Engineer: What surface does this minibinder cover on its target, an acetyltransferase from Lactobacillaceae?

The target sequence is: MVVELKKLDMNHSLEFWELAFSDPKAEWRNWNGPYFDNHYPTRKDWVAGRELDYLENDMRKIIYVDGEMVGSVSAYYDDGYLERWLEVGLAIYDERKWGRGIGRQALELWIDELFQRISLPHVGLTTWSGNQRMMKLADRLGLKCEGRIRKVRYWQNTYYDSVKYGVLREEWENR

The 63-residue starting binder is: GEREMTEEQKEEFKELLREARSLGSDATNKYKEVYKEQFEKGKSMEEVIKALRKKVEELVKEQ

Backbone model:
């Protein structure tokens, strides 16, 4: 199994949309901050401009497994324009491919690349206590639980925690 | 809408988008607004790229 991260180009833009956003009932949506008012793009939204958030973007790469498009990784600054607090995200859009180590390998590659390319001391990953799979993944990567903000995520009549993981550059380099 | 591009057009589109991003999120949003407006007017990709080139040049001058 060969996991690769590549920027999305125009020739594969619609293929990515089909994988990620064409099914409004896709299982991955139930785990991607479902407590937000998420508005995933329709095909029309995508071609009219939403694809520009992904196209040729060093902060959003597509996960390929043996040449097949399966997911994406992202990076963003939690502090906005200050650009000192880097966070990562991950999605594997087909739930049949979960539990195969793809997410772990993708995030290892991504964090490696981000530390190589961006001169910051920390990479963070925020999830929620309802997403046990992501919490376990963070633990397996060796990320530290740096904060757990109790009962701030409301979903389906239940309050969950926001859980913040992170790793320092020197910890990552010596792992 | 049809958005086929030659390889030369794809390369210029890539360069313009990358340049807009290097100028920050506000510049990138303005780039996206121009793209959306041109697309909604049914412009060809040649016309879209021309408009984007002009917008990026303006954004650079605002630096």
């Amino acid at each position: 199994m060969v996991v690769e991260l590549k920027k999305l180009d125009m020739n594969h833009s619609l293929e990515f949309w089909e994988l990620a956003f064409s099914d409004p009932k896709a299982e991955w949506r139930n785990w991607n901050g479902p407590y937000f008012d998420n508005h995933y793009p329709t095909r029309k939204d995508w071609v009219a401009g939403r694809e520009l958030d992904y196209l040729e973007n060093d902060m959003r790469k597509i996960i390929y497994v043996d040449g097949e498009m399966v997911g994406s990784v992202s990076a963003y600054y939690d502090d906005g324009y200050l650009e000192r607090w880097l966070e990562v995200g991950l999605a594997i859009y087909d739930e049949r491919k979960w539990g195969r180590g793809i997410g772990r390998q993708a995030l290892e590659l991504w964090i490696d690349e981000l530390f190589q390319r961006i001169s910051l001391p920390h990479v963070g990953l925020t999830t929620w206590s309802g997403n046990q799979r992501m919490m376990k993944l963070a633990d397996r990567l060796g990320l530290k639980c740096e904060g757990r903000i109790r009962k701030v995520r409301y979903w389906q009549n239940t309050y969950y925690d926001s859980v913040k993981y992170g790793v320092l550059r020197e910890e990552w380099e010596n792992r | 809408g049809e958005r086929e591009m030659t390889e030369e057009q794809k390369e210029e589109f890539k360069e313009l988008l990358r340049e807009a991003r290097s100028l920050g999120s506000d510049a990138t949003n303005k780039y996206k607004e121009v793209y959306k407006e041109q697309f909604e007017k049914g412009k060809s990709m040649e016309e879209v790229i021309k408009a984007l080139r002009k917008k990026v040049e303006e954004l650079v001058k605002e630096q």

Analyst: It covers a stretch of helix and loop from target V47 to N57, where hydrophobic and acidic side chains mingle, and a loop around target M10. The binder meets it mainly with its first two helices. Every structure and change in binding here is computed, not measured.

Engineer: The first trial is E7T/Y35F/K36Q. Binder E7 and K36 graze target N11 and A48 respectively, while Y35, on helix 2, hydrogen-bonds to the backbone of target V47 and rests against A48, G49 and L52. Is the variant predicted to bind less or more avidly than the start?

Analyst: Less avidly, with no reliable pose. Losing the tyrosine's hydroxyl may matter, but the substitutions cannot be separated.

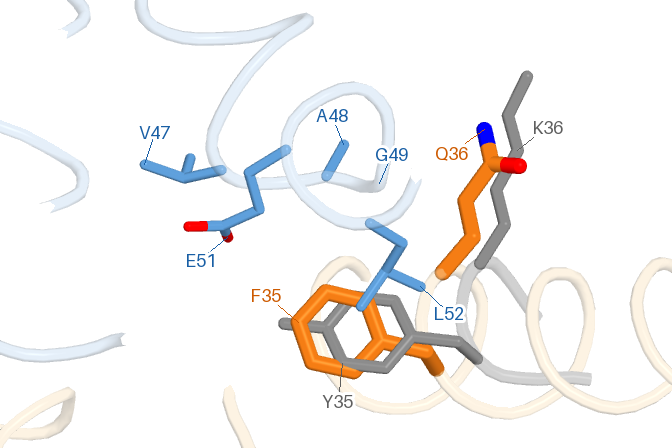
Y35F/K36Q near target V47, A48 and L52, with old side chains gray, new ones orange and target residues blue. Here and below, any dashes link polar atoms that lie close in one sampled model; a bond that most other predictions lack is treated as absent in the text.

Engineer: Binder F39, on helix 2, lies against target V47 and A48. Is the F39Y variant predicted to be the better binder?

Analyst: No, comparable, so the starting design stays. Tyrosine covers the same residues, and binder Y35 gains a hydrogen bond to target E51. The shared ring probably does the work at 39.

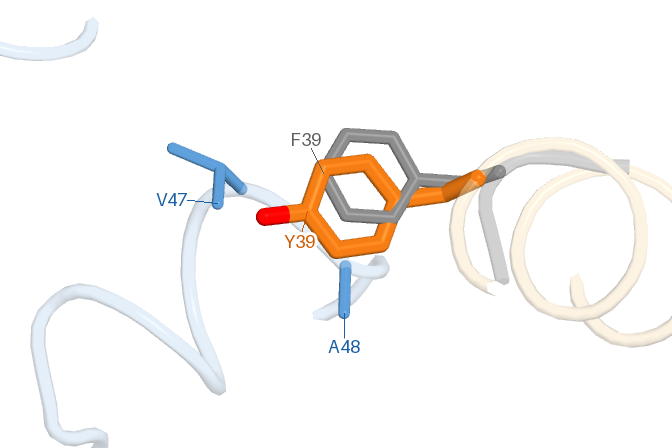
F39Y beside target V47 and A48.

Engineer: Binder K32, on helix 2, leans on target L52 and forms a salt bridge with D53. Is K32W neutral for binding?

Analyst: No, it is predicted to be detrimental, and the binder's placement becomes uncertain. Lysine likely suits this spot by offering both a hydrocarbon stem and a charged tip, whereas tryptophan cannot pair with the acid's charge.

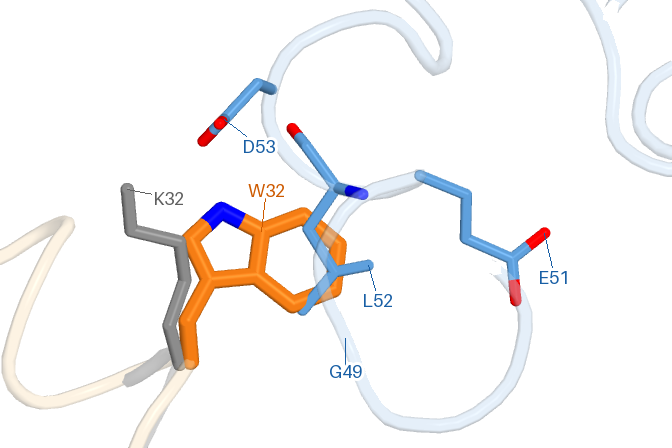
K32W, overlaid on the earlier design's pose, near target L52 and D53.

Engineer: Binder E15, on helix 1, has no lasting target contact. Weaker or stronger with E15K?

Analyst: Neither, as modelled, and it is not kept. Lysine also stays clear of the target, which may be why the charge reversal is tolerated.

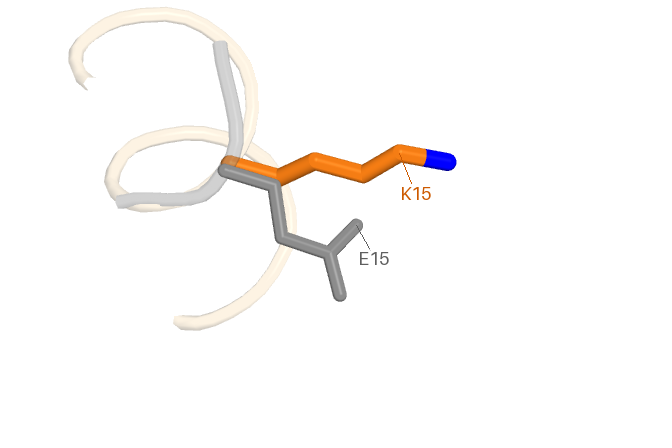
E15K, with no target residue close enough to draw.

Engineer: F39L replaces the ring that lies against target V47 and A48. What is the consequence for binding?

Analyst: Reduced binding is predicted. Leucine only brushes target V47 and E51. New contacts form around target M10 and N11, but the losses include binder Y35's hydrogen bond to the V47 backbone. A branched side chain seems a poor substitute for the flat ring.

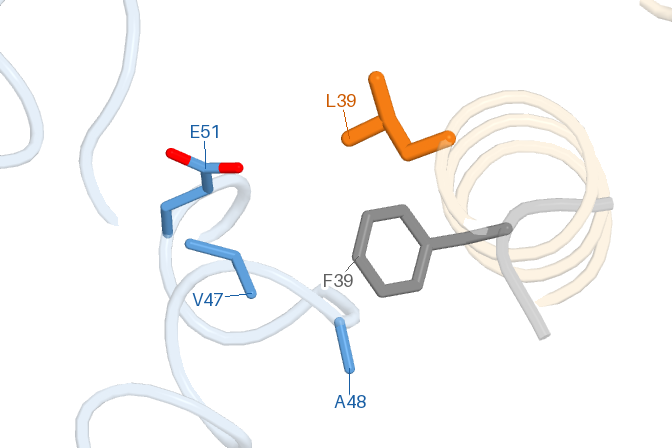
F39L near target V47, A48 and E51.

Engineer: E15K/Y31F/F39Y combines two earlier substitutions with one at binder Y31, which touches target L52 from helix 2. Would it bind any differently from the start?

Analyst: Yes, more strongly by prediction, making it the best design so far. F31 and Y39 keep their predecessors' contacts and K15 makes none, while binder K10 now meets target M10 and binder R21 lies against target E56. Phenylalanine may suit the nonpolar leucine better, and the other substitutions are neutral singly, but without Y31F alone a joint effect remains possible.

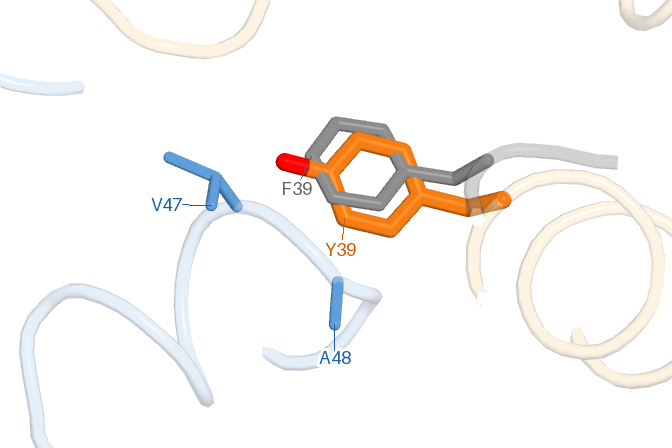
The F39Y substitution of this trial beside target V47 and A48.

Engineer: Building on that comes V48T, at a binder helix 3 position with no steady hold on the target. Is it expected to bind less or more avidly?

Analyst: More avidly, and it is carried forward. Threonine makes no steady contact either. Elsewhere, binder R3 gains target V47 and binder F13 gains target L55, while binder K10 and R18 lose contacts. These mixed shifts do not explain the gain.

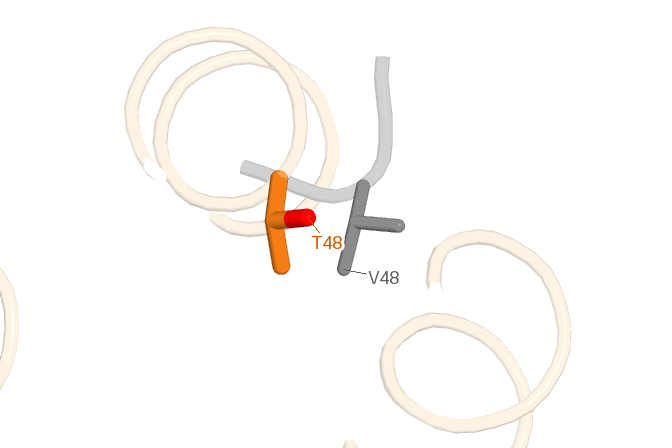
V48T, with no target residue within drawing range.

Engineer: Next is R3L/Y35W/K36M. Binder R3, in the opening loop, touches target L14 and V47 and pairs with E51. Binder Y35 now contacts target M10, A48, G49 and L52 and hydrogen-bonds to E51, while binder K36 skims A48. Is this predicted to be the better binder?

Analyst: No, far worse. L3 lets go of the target, M36 makes only glancing contact, and W35 touches just target L52 and the V47 backbone. Losing the salt bridge and the tyrosine's broad fit could both contribute.

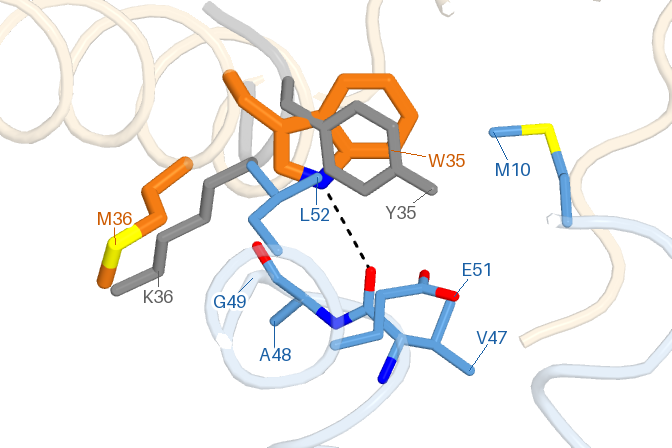
Y35W/K36M near target V47, A48, E51 and L52.

Engineer: Binder L17, on helix 1, sits against target L55. Is L17Y a neutral change?

Analyst: No, it is predicted to be severely detrimental. No dependable pose emerges, but a plausible reading is that a longer ring with a polar tip does not fit where leucine meets leucine.

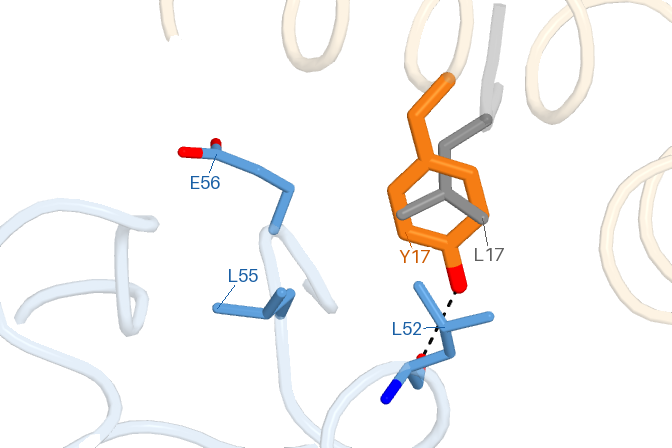
L17Y near target L52, L55 and E56.

Engineer: R3F/R21K/Y39V alters the binder's partner for target E51, its ring on V47 and A48, and R21 on helix 1. That arginine hydrogen-bonds to the backbone of target L52, L55 and E56 and touches N57. Weaker or stronger?

Analyst: Much weaker in the prediction, with no trustworthy placement. Several interface positions change together, so none can be singled out.

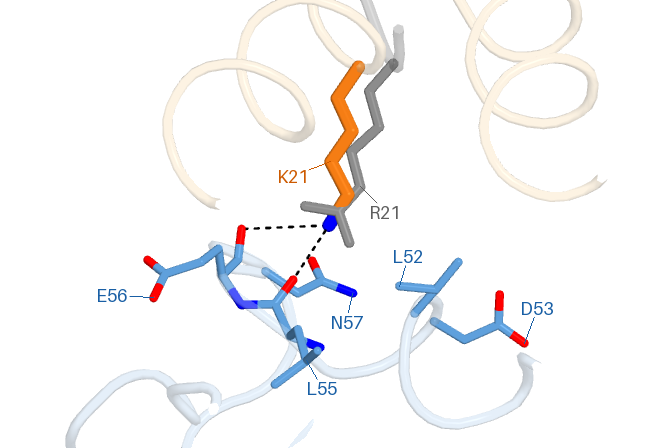
The R21K substitution of this trial near target L52, L55, E56 and N57.

Engineer: R21S changes only that backbone-binding arginine. How would you summarise its effect?

Analyst: Greatly reduced predicted binding, again without a settled pose. Serine is probably too short to reach the backbone oxygens that arginine's broad tip can bridge.

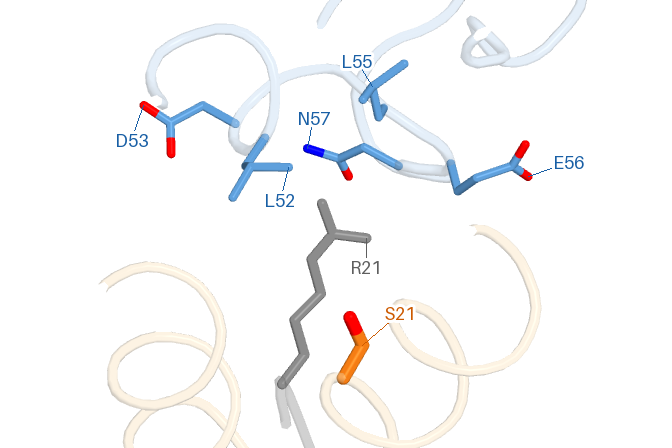
R21S near target L52, L55, E56 and N57.

Engineer: Consider K10E/K36F/I49V. Binder K10, on helix 1, forms a salt bridge with target D9, and binder K36 grazes target A48. Binder I49, on helix 3, has no regular contact. Would binding differ from the best design so far?

Analyst: Yes, it is computed to be weaker. F36 settles against target A48, and V49 stays out of contact. E10 hydrogen-bonds to target N11 but puts its negative charge near D9. That repulsion may outweigh the gains, though it is not isolated here.

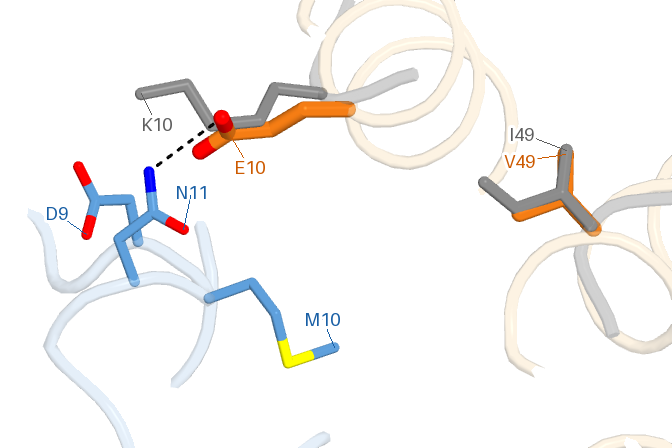
K10E/I49V, shown with target D9, M10 and N11.

Engineer: Y35R replaces the tyrosine spanning target M10, A48, G49, E51 and L52. Does the variant bind less or more avidly?

Analyst: Far less avidly, the prediction says. Arginine touches target L52 and hydrogen-bonds to the V47 backbone, but forms no salt bridge with E51. Like tryptophan, it apparently cannot fill the site as tyrosine does.

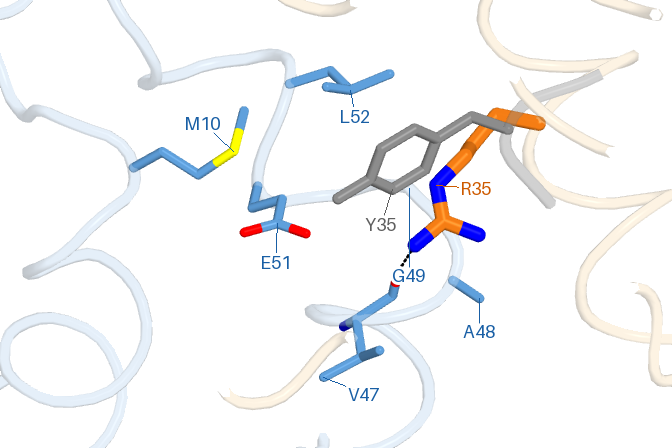
Y35R among target M10, V47, E51 and L52.

Engineer: Binder Y39 rests on target V47 and A48. Is Y39W predicted to make a better binder?

Analyst: No, a much worse one. Tryptophan contacts target K44 and A48 but leaves V47, and binder Y35 loses its hold on target E51. The larger ring seems to shift the packing at its neighbour's expense.

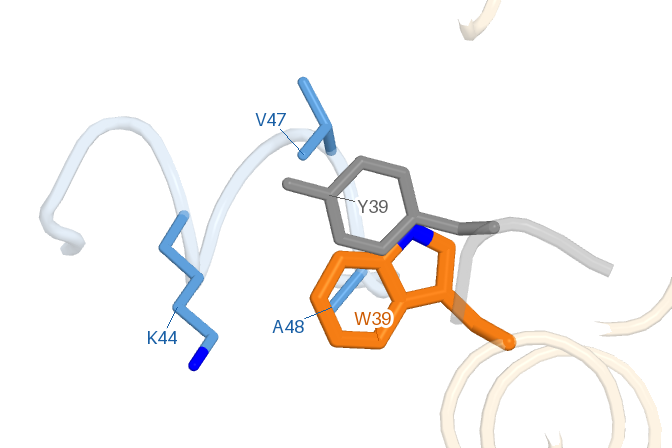
Y39W beside target K44, V47 and A48.

Engineer: Now R21K comes alone, where arginine bonds to the backbone of target L52, L55 and E56. Is that neutral?

Analyst: No, it is modelled as highly detrimental. Lysine keeps only the bond to target L55. Taken with serine, this suggests that the site needs arginine's flat array of hydrogen-bond donors, and that positive charge is not enough.

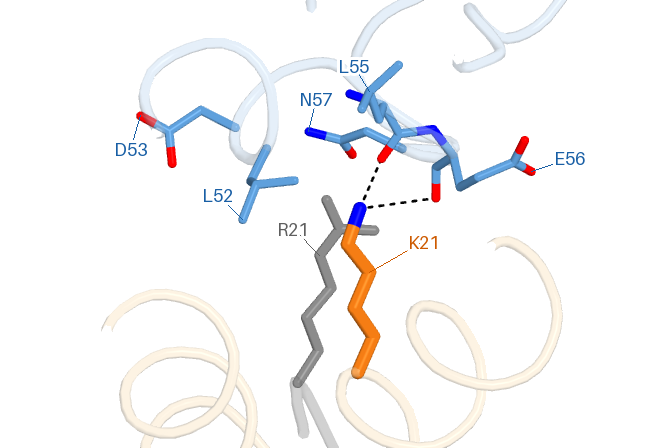
R21K near target L52, L55, E56 and N57.

Engineer: K14A/Y35R/Y39Q replaces binder K14, which touches target E56 from helix 1, and both tyrosines flanking target A48. Weaker or stronger?

Analyst: Far weaker by prediction, with no credible pose. Y35R is very damaging by itself, so this says little about the other two.

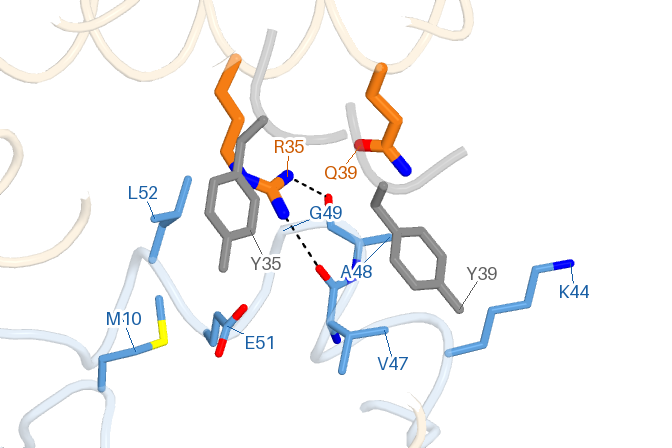
Y35R/Y39Q near target V47, A48, E51 and L52.

Engineer: Y39D puts an acid in place of the ring on target V47 and A48. What does that mean for binding?

Analyst: Predicted binding is reduced. Aspartate still reaches both residues, but a small charged group is presumably a poorer cover for their nonpolar side chains.

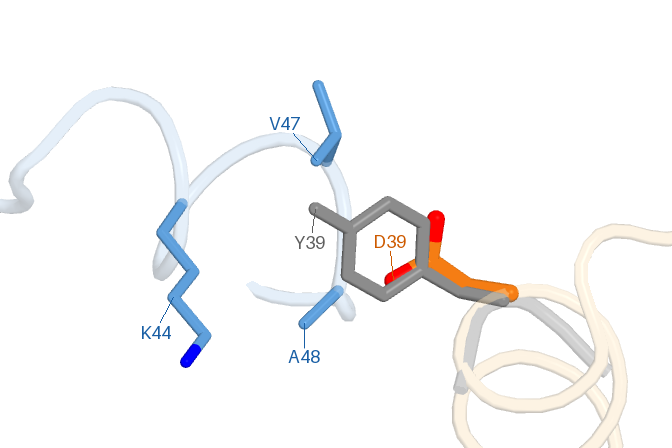
Y39D beside target K44, V47 and A48.

Engineer: K14Y replaces the lysine lying against target E56. Would it bind any differently from the best design so far?

Analyst: Yes, it is expected to bind more strongly, and it is kept. Tyrosine still touches target E56 and adds hydrogen bonds to D9 and the M10 backbone, while binder R18 regains a salt bridge with E56. The rigid ring and its hydroxyl probably help by spanning both parts of the site.

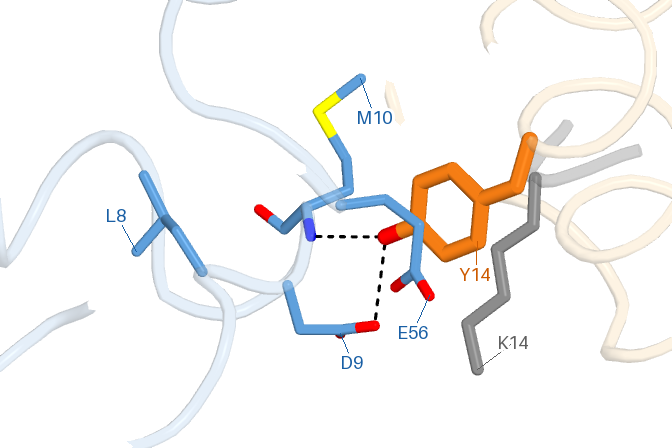
K14Y among target D9, M10 and E56.

Engineer: Binder M45, on helix 3, just reaches target M10. Less or more avid with M45V?

Analyst: About equally avid, as computed, so it is not adopted. Valine makes no steady contact and binder F13 loses target M10, while the binder's opening loop gains contacts with target N11 and L14. The methionine's light touch seems dispensable.

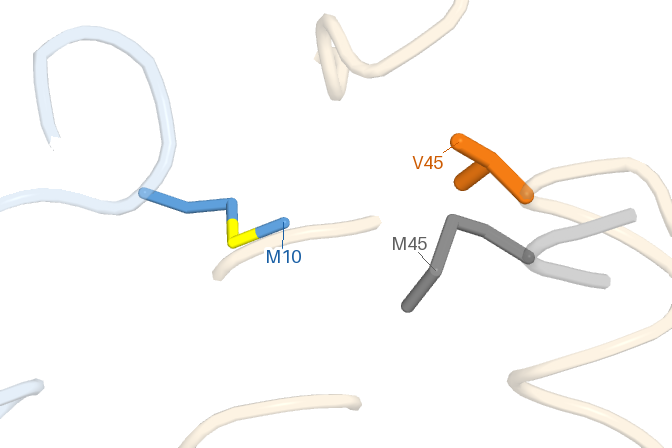
M45V, shown with target M10.

Engineer: Which design comes out best overall?

Analyst: The one carrying K14Y/E15K/Y31F/F39Y/V48T. It is predicted to bind far better than the start, and its interface is modelled with confidence.

Its sequence is: GEREMTEEQKEEFYKLLREARSLGSDATNKFKEVYKEQYEKGKSMEETIKALRKKVEELVKEQ

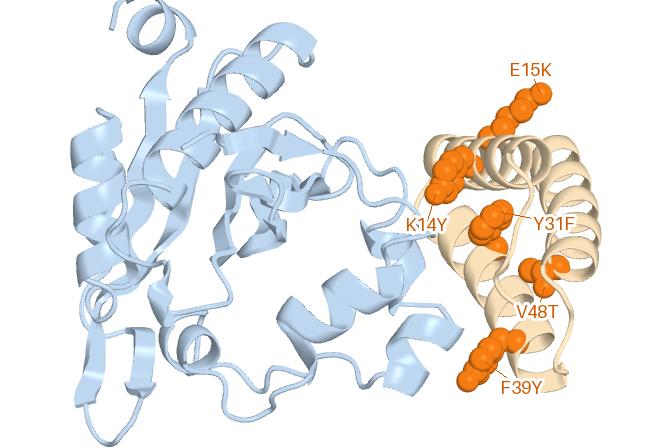
The final complex, with the target pale blue, the binder pale orange and side chains that differ from the start as orange spheres.

Engineer: So what does this target want from a binder?

Analyst: The predictions favor nonpolar cover for target L52 and L55, supplied here by binder F13, L17 and F31, with well-placed hydrogen bonds around it. On the binder, they favor arginine at 21 to grip the target backbone, tyrosine at 35 to pack broadly and bond to target E51, and tyrosine at 14 to link target D9 and M10 with E56. Binder position 39 does best with phenylalanine or tyrosine against target V47 and A48. Threonine at binder 48 helps for reasons the contacts leave unclear.

Positive charges facing the target's acids also appear favored: binder R3 with E51, K10 with D9, R18 with E56 and K32 with D53, although only K32 is tested alone. The predictions argue against tyrosine at binder 17, lysine or serine at 21, tryptophan at 32, arginine at 35, and leucine, aspartate or tryptophan at 39. At these positions, shape seems to matter along with charge or hydrophobicity.